The starting design was a nanobody of 120 residues, directed against Gp69. It sat with its third complementarity-determining region (CDR3) along a strand of the target and against the helical surface beside it. All structures here were computed, and every effect on binding was a judgment of a predicted interface, never a measurement.

Target sequence: MATFAEFCETKPMKDQVLADIEKHAITLCGALYEDLKSNHRRHHSMAINHIDSNTFKGDKEYERAYHIRKIHEIDTTGVNDEFYLESGRKYYKLIHQCTPGGSRSVHAFIDKTNGDVYKPASWKAPAKIVRYNLLDDSSREECLKRADWSGGYLYVC

Starting nanobody: QVQLQESGGGLVQPGGSLRLSCAASGLIDSIDSMSWYRQAPGKERELVATTDADGSITQYADSVKGRFTISRDNAKNTVSLQMNSLKPEDTAVYYCNLRQTRFFIRIDYWGQGTQVTVSS

Predicted structure:
Amino acid sequence: MATFAEFCETKPMKDQVLADIEKHAITLCGALYEDLKSNHRRHHSMAINHIDSNTFKGDKEYERAYHIRKIHEIDTTGVNDEFYLESGRKYYKLIHQCTPGGSRSVHAFIDKTNGDVYKPASWKAPAKIVRYNLLDDSSREECLKRADWSGGYLYVC
Amino acid sequence: QVQLQESGGGLVQPGGSLRLSCAASGLIDSIDSMSWYRQAPGKERELVATTDADGSITQYADSVKGRFTISRDNAKNTVSLQMNSLKPEDTAVYYCNLRQTRFFIRIDYWGQGTQVTVSS
């Protein structure tokens, strides 16, 4: 009779762990996308604040309408960037692509066996330091809360 | 979890033919595309052929048009690449790729690769 520990090392248990990691990695991609939308929205809000200032000398009505339309487009259609996963042997690479067909960068590496999250060291390898873990509820909640499209949350202070 | 396994590579003489196969296993309920890529030594990985979810739309790299044919068996989640009139410049590791979308997030899956060598 297999022990509970031996059962947990079985293929069905490893498949469930990987499925959980994948689900959480998908959630992180979504959180990063929403953070980027917020960043773009904030830029337009700042432009509107400048246009509404008493130092602005252009056509306020015309210039405001442009930025209000852009905010509406962000909220209804989104941004052109994509955060997606590339599944390798050992890791998911979390990829940021600026536009369709545009430049790509690795945002993070996620270990497929244990859920550890790393910043990248290169296109092919993570850095050494584990920053978060997606199977640890507390660490995962902190990761998602701090998710930052530019990657600052992955640095150790 | 999706896993991809390529087969059918090998050594062949110029002008010969090979048929590559890629079997997809795991939870596969939503496929955007299946594709073949190749990477020769010292070169970047390049797209060879791609097909959509139901196999009705296919696209090929210019260098293989008319010689290679991609086909799908949707019932078995298998994609094949028939390679005819092979040339030494077709020598590369060939990789299977499957793209799927889950919860509005793209996920790309890659196989381990299969070696194709065209040499006299």

Residues are numbered sequentially along each chain, without an antibody numbering scheme. On the helical side, the binder's Arg102 formed a salt bridge with the target's Glu22, and Tyr109 hydrogen-bonded to the same residue. Phe103, Ile105 and Ile107 of the binder gathered around the target's Ile26. On the strand side, the binder's Arg106 and Asp108 made backbone hydrogen bonds to the target's Leu85, with Asp108 also bonding to Ser87, while Arg106 formed a salt bridge with the target's Glu82. From the framework, Gln1 touched the target's Leu18 and Trp110 hydrogen-bonded to its Glu86. Each trial made substitutions in the template, meaning the best design up to that point.

When Ser30Asn, Asp54Pro, Ser56Thr and Ile105Val were introduced in the first trial, predicted binding held steady. The first three positions, in CDR1 and CDR2, made no lasting contact with the target before or after. Valine at 105, a methylene group smaller than isoleucine, still rested on the target's Ile26 and Cys29. The starting design remained the template.

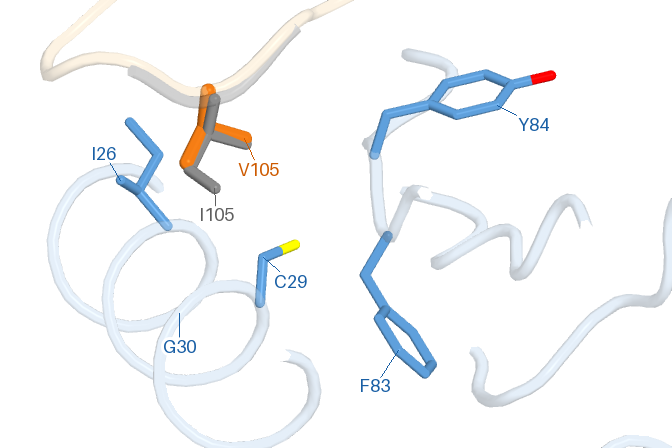
Ile105Val near the target's Ile26 and Cys29, with the old side chain in gray, the new one in orange and target residues in blue. The close-ups each come from a single predicted structure, whose polar contacts are dashed; the text follows the consensus of the predictions, so the two can differ.

The outcome of Ile105Val alone was essentially no change in predicted engagement. Contact with the target's Ile26 and Cys29 persisted, and the binder's Arg106 gained a hydrogen bond to the target's Tyr84 without evident benefit. This nonpolar patch appeared to accept either branched side chain, and the template was left as it was.

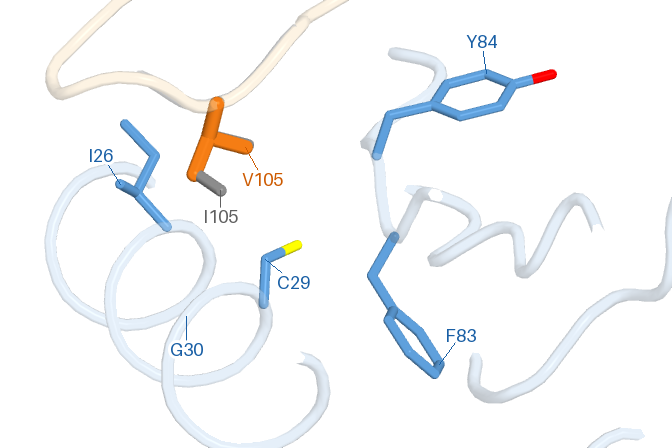
Ile105Val beside the target's Ile26, Cys29 and Phe83.

A comparison of the variant bearing Ser33Thr, Ser56Thr, Thr101Ser and Phe103Pro with the template gave the template a large advantage in predicted binding. The variant could not be placed reliably on the target. Of these positions, only Phe103 had made steady contact, against the target's Ile26. Proline restricts the backbone and may have distorted CDR3, although its effect was not separated from the others.

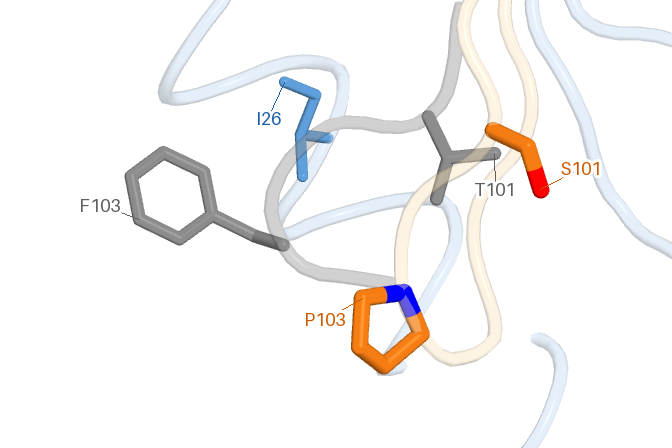
Phe103Pro and Thr101Ser near the target's Ile26, with the variant overlaid on the template's pose.

Ile107Thr was classed as strongly lowering the predicted affinity. The binder's Ile107 had bridged helix and strand, lying against the target's Glu22, Ile26 and Leu85, and with threonine no dependable binding mode emerged. Threonine keeps the branched shape but is shorter and carries a hydroxyl group, which is costly to bury without a partner. The site probably needed the nonpolar bulk of isoleucine, which was retained.

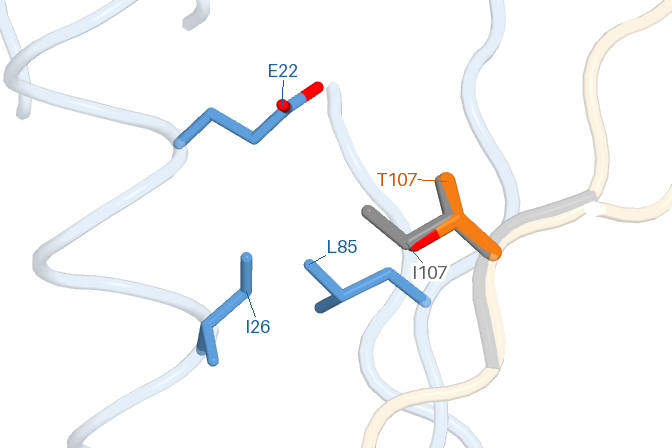
Ile107Thr among the target's Glu22, Ile26 and Leu85, superimposed on the template's pose.

Introducing Arg102Lys, Ile107Thr and Tyr109Gly together made modelled binding much looser, and the position of the nanobody was again uncertain. Lysine kept the charge that had paired with the target's Glu22, but glycine removed the side chain that had hydrogen-bonded to Glu22 and rested on Ser87. Since Ile107Thr had caused a large loss by itself, this discarded variant said little about its companions.

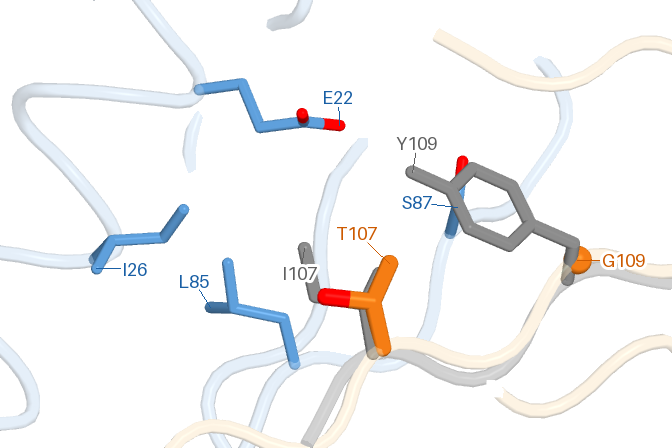
Ile107Thr and Tyr109Gly with the target's Glu22, Ile26, Leu85 and Ser87, shown in the template's pose.

The outcome of Asp108Ile was an improvement in predicted engagement. The aspartate had held a negative charge close to the target's Glu86. Isoleucine preserved the backbone hydrogen bonds to Leu85 and Ser87 and added side-chain packing against the target's Tyr84 and Glu86. Relief of repulsion and a better nonpolar fit plausibly both contributed. Elsewhere, the binder's Gln1 reached the target's Ala19 and Arg102 reached Ile26, while Arg106 lost its packing against Glu82 but kept the salt bridge. This variant became the template.

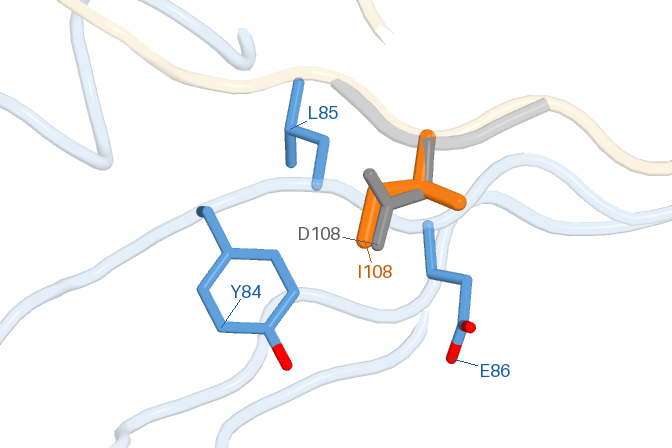
Asp108Ile alongside the target's Tyr84, Leu85 and Glu86.

Set against the new template, the combination of Arg102Ile, Arg106Trp and Ile108Trp was at a large disadvantage in computed binding. It yielded no trustworthy complex and was dropped. The substitutions removed the charges that had paired with the target's Glu22 and Glu82, along with the Arg106 side chain that hydrogen-bonded to its Gln97, and put bulky rings along the strand. Lost charge pairing or crowding could each have been responsible.

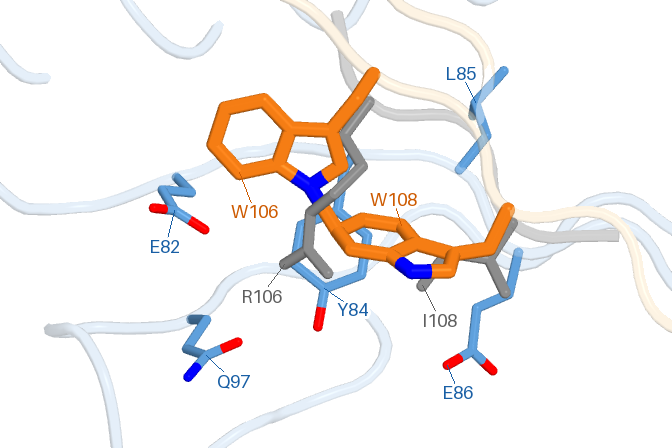
Ile108Trp and Arg106Trp near the target's Glu82, Tyr84, Glu86 and Gln97.

The variant with Gln100His, Arg102Asn, Ile105Val and Ile107Thr was rated as sharply reducing predicted affinity. Here the contacts could still be followed. The binder's Thr107 touched the target's Leu85 but no longer Glu22 or Ile26, and Asn102 stayed against Ile26 without the salt bridge. His100 lost the glutamine's faint contact with Glu22, and Phe103 came away from Ile26, although Val105 held its place. The grip on the helical side had thinned, consistent with the earlier result for threonine at 107, and the template stood.

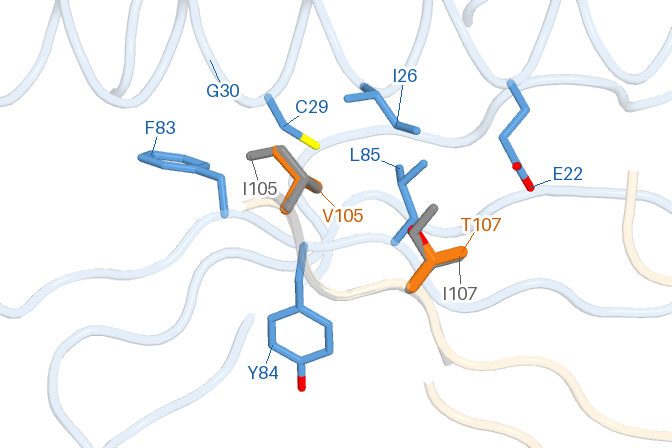
Ile105Val and Ile107Thr with the target's Glu22, Ile26, Cys29 and Leu85.

With Ile105Val, Ile107Phe, Ile108Lys and Tyr109Trp introduced, binding was predicted to be far weaker. No reliable arrangement was found, and none of the substitutions was kept. Phenylalanine may have been too large for the space among the target's Glu22, Ile26 and Leu85, and tryptophan lacked the tyrosine hydroxyl suited to bonding with Glu22. Lysine at 108 might have complemented the target's Glu86, but could not be judged in this company.

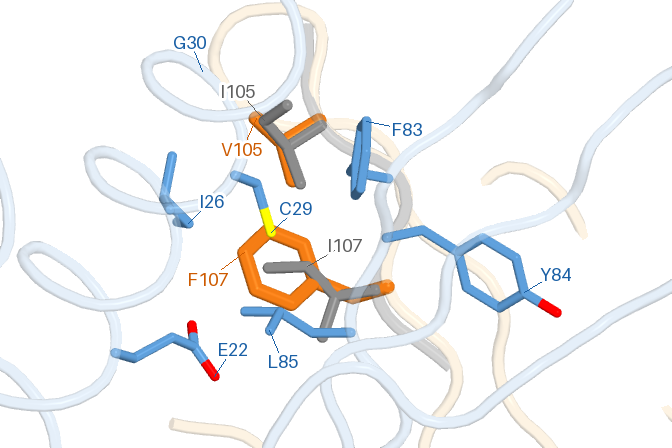
Ile105Val and Ile107Phe near the target's Glu22, Ile26, Cys29 and Leu85, laid onto the template's pose.

The outcome of Arg102Pro, Phe103Asp, Ile105Leu and Ile108Leu was a large loss of predicted engagement, with no well-defined complex. Proline removed the salt bridge to the target's Glu22 and constrained the loop, while aspartate replaced a ring that had lain on Ile26. The leucines kept the nonpolar character of their positions but altered the branching. No single cause could be assigned, and the template was unchanged.

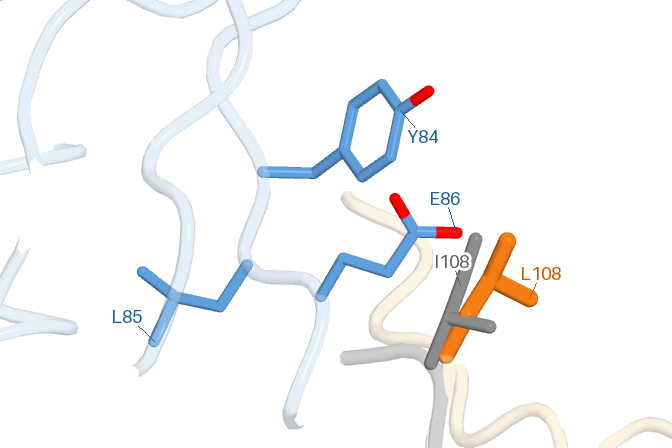
Ile108Leu by the target's Tyr84, Leu85 and Glu86, overlaid on the template's pose.

Between the template and a variant carrying Asp32Asn, Phe103Asp and Ile105Val, the advantage in predicted binding went to the variant. The binder's position 32, in CDR1, had no steady target contact with either side chain. Val105 kept its hold on the target's Ile26 and Cys29, whereas Asp103 only grazed Ile26. These contacts did not explain the gain, but they showed that the aromatic ring at 103 was dispensable in this setting. All three substitutions passed into the template.

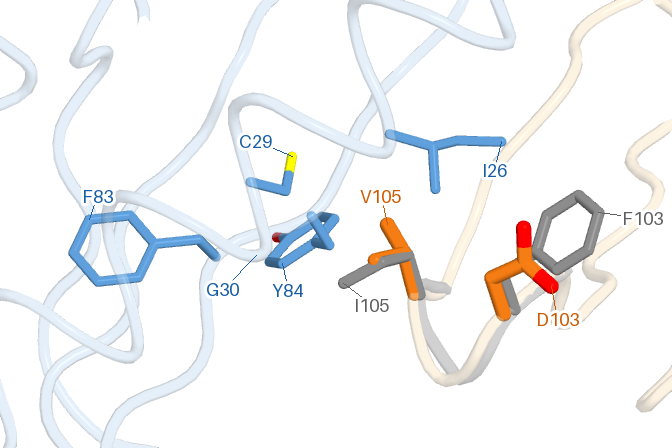
Ile105Val and Phe103Asp near the target's Ile26 and Cys29.

The reversion Ile108Asp was classed as lowering predicted affinity. The backbone hydrogen bonds to the target's Leu85 and Ser87 survived, but the packing against Tyr84 and Glu86 disappeared, as did a backbone hydrogen bond between the binder's Gln1 and the target's Glu22. Isoleucine had now been preferred to aspartate in two backgrounds, and it stayed.

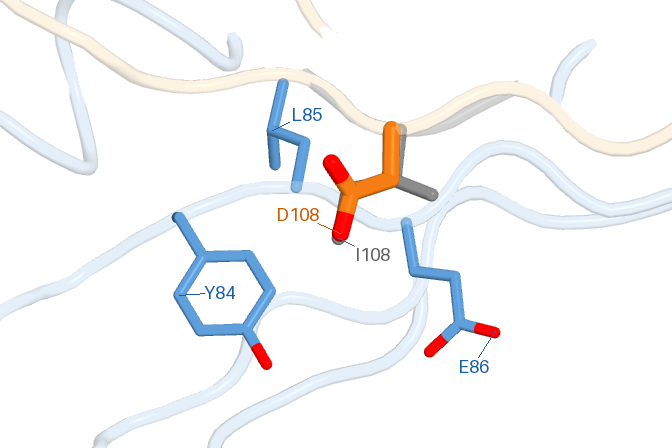
Ile108Asp beside the target's Tyr84, Leu85 and Glu86.

When Ser56Thr was introduced alone, modelled binding stayed about the same. This CDR2 position lay away from the target, so the added methyl group had nothing there to engage. The template kept its serine.

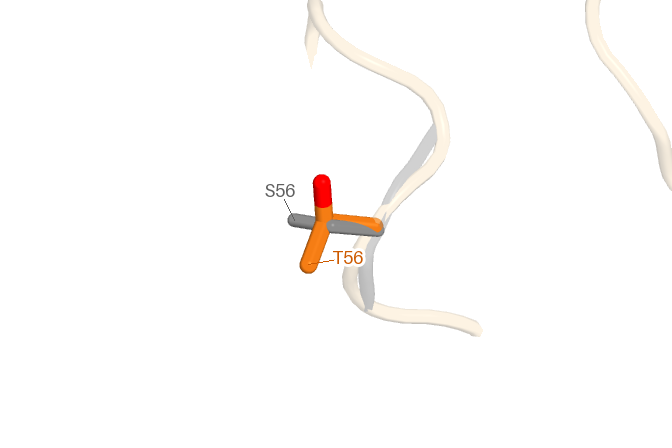
Ser56Thr, with no target residue close enough to be drawn.

The outcome of Ile108His was a large loss in predicted engagement. Histidine still lay against the target's Tyr84 and Glu86 and made the same backbone hydrogen bonds, so the contacts alone did not account for the result. A flat, polar ring may have suited this surface less well than isoleucine, whose branched side chain also favors an extended backbone. Isoleucine was again retained.

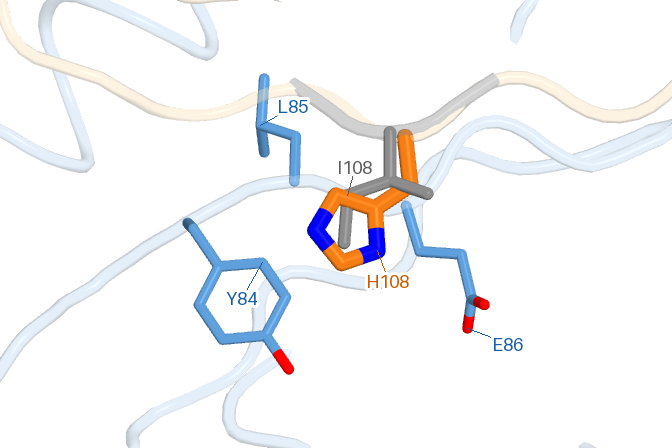
Ile108His next to the target's Tyr84, Leu85 and Glu86.

Weighed against the template, the variant with Ile28Leu, Ser30Asn, Arg99Glu and Gln100Leu had the advantage in predicted binding. None of these positions, in CDR1 and at the start of CDR3, touched the target steadily before or after. An indirect effect on loop conformation was possible, but the contacts offered no explanation and no substitution could be singled out. All four were carried forward.

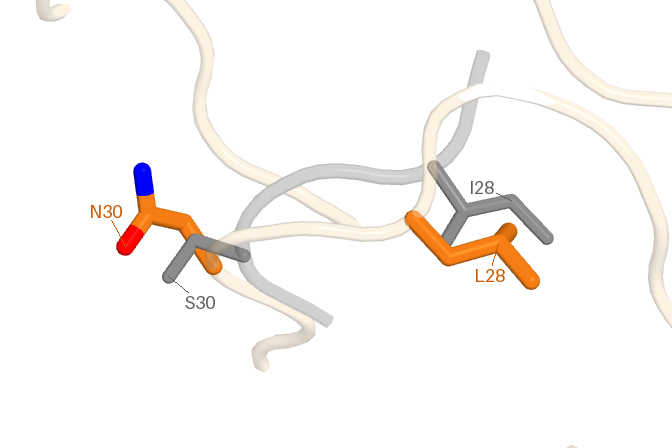
Ile28Leu and Ser30Asn, with no target residue near enough to be shown.

This variant was the best design overall, with a confidently modelled interface and far better predicted binding than the start. It carried Ile28Leu, Ser30Asn, Asp32Asn, Arg99Glu, Gln100Leu, Phe103Asp, Ile105Val and Asp108Ile.

Final nanobody: QVQLQESGGGLVQPGGSLRLSCAASGLLDNINSMSWYRQAPGKERELVATTDADGSITQYADSVKGRFTISRDNAKNTVSLQMNSLKPEDTAVYYCNLELTRDFVRIIYWGQGTQVTVSS

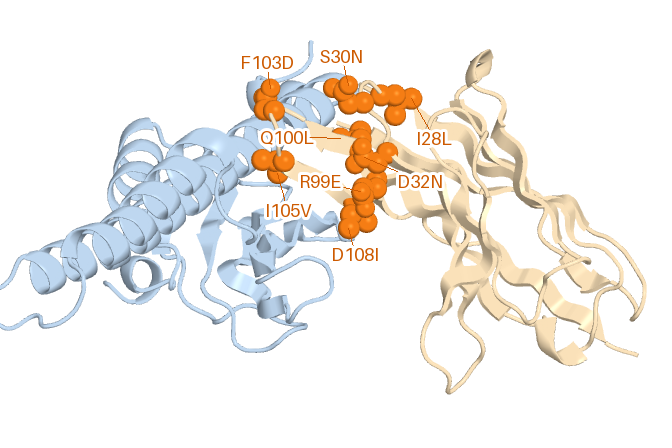
The whole final complex, with the target in pale blue, the binder in pale orange and the side chains that differ from the start as orange spheres.

For Gp69, the predictions favored a CDR3 that paired through the backbone of residues 106 and 108 with the target's Leu85 and Ser87 while covering the nonpolar patch around Ile26. The clearest side-chain preferences were for isoleucine at the binder's position 107, between helix and strand, and at 108, over the target's Tyr84 and Glu86. Position 105 accepted isoleucine or valine, and 103 did not need a ring. The best design also kept Arg102 and Tyr109 facing the target's Glu22, Arg106 facing Glu82 and Trp110 facing Glu86, although none of these was tested alone. The predictions argued against threonine at 107 and against aspartate or histidine at 108. Prolines at 102 or 103 and new bulky rings from 106 to 109 warranted caution, having appeared only in combinations that were predicted to bind far more weakly.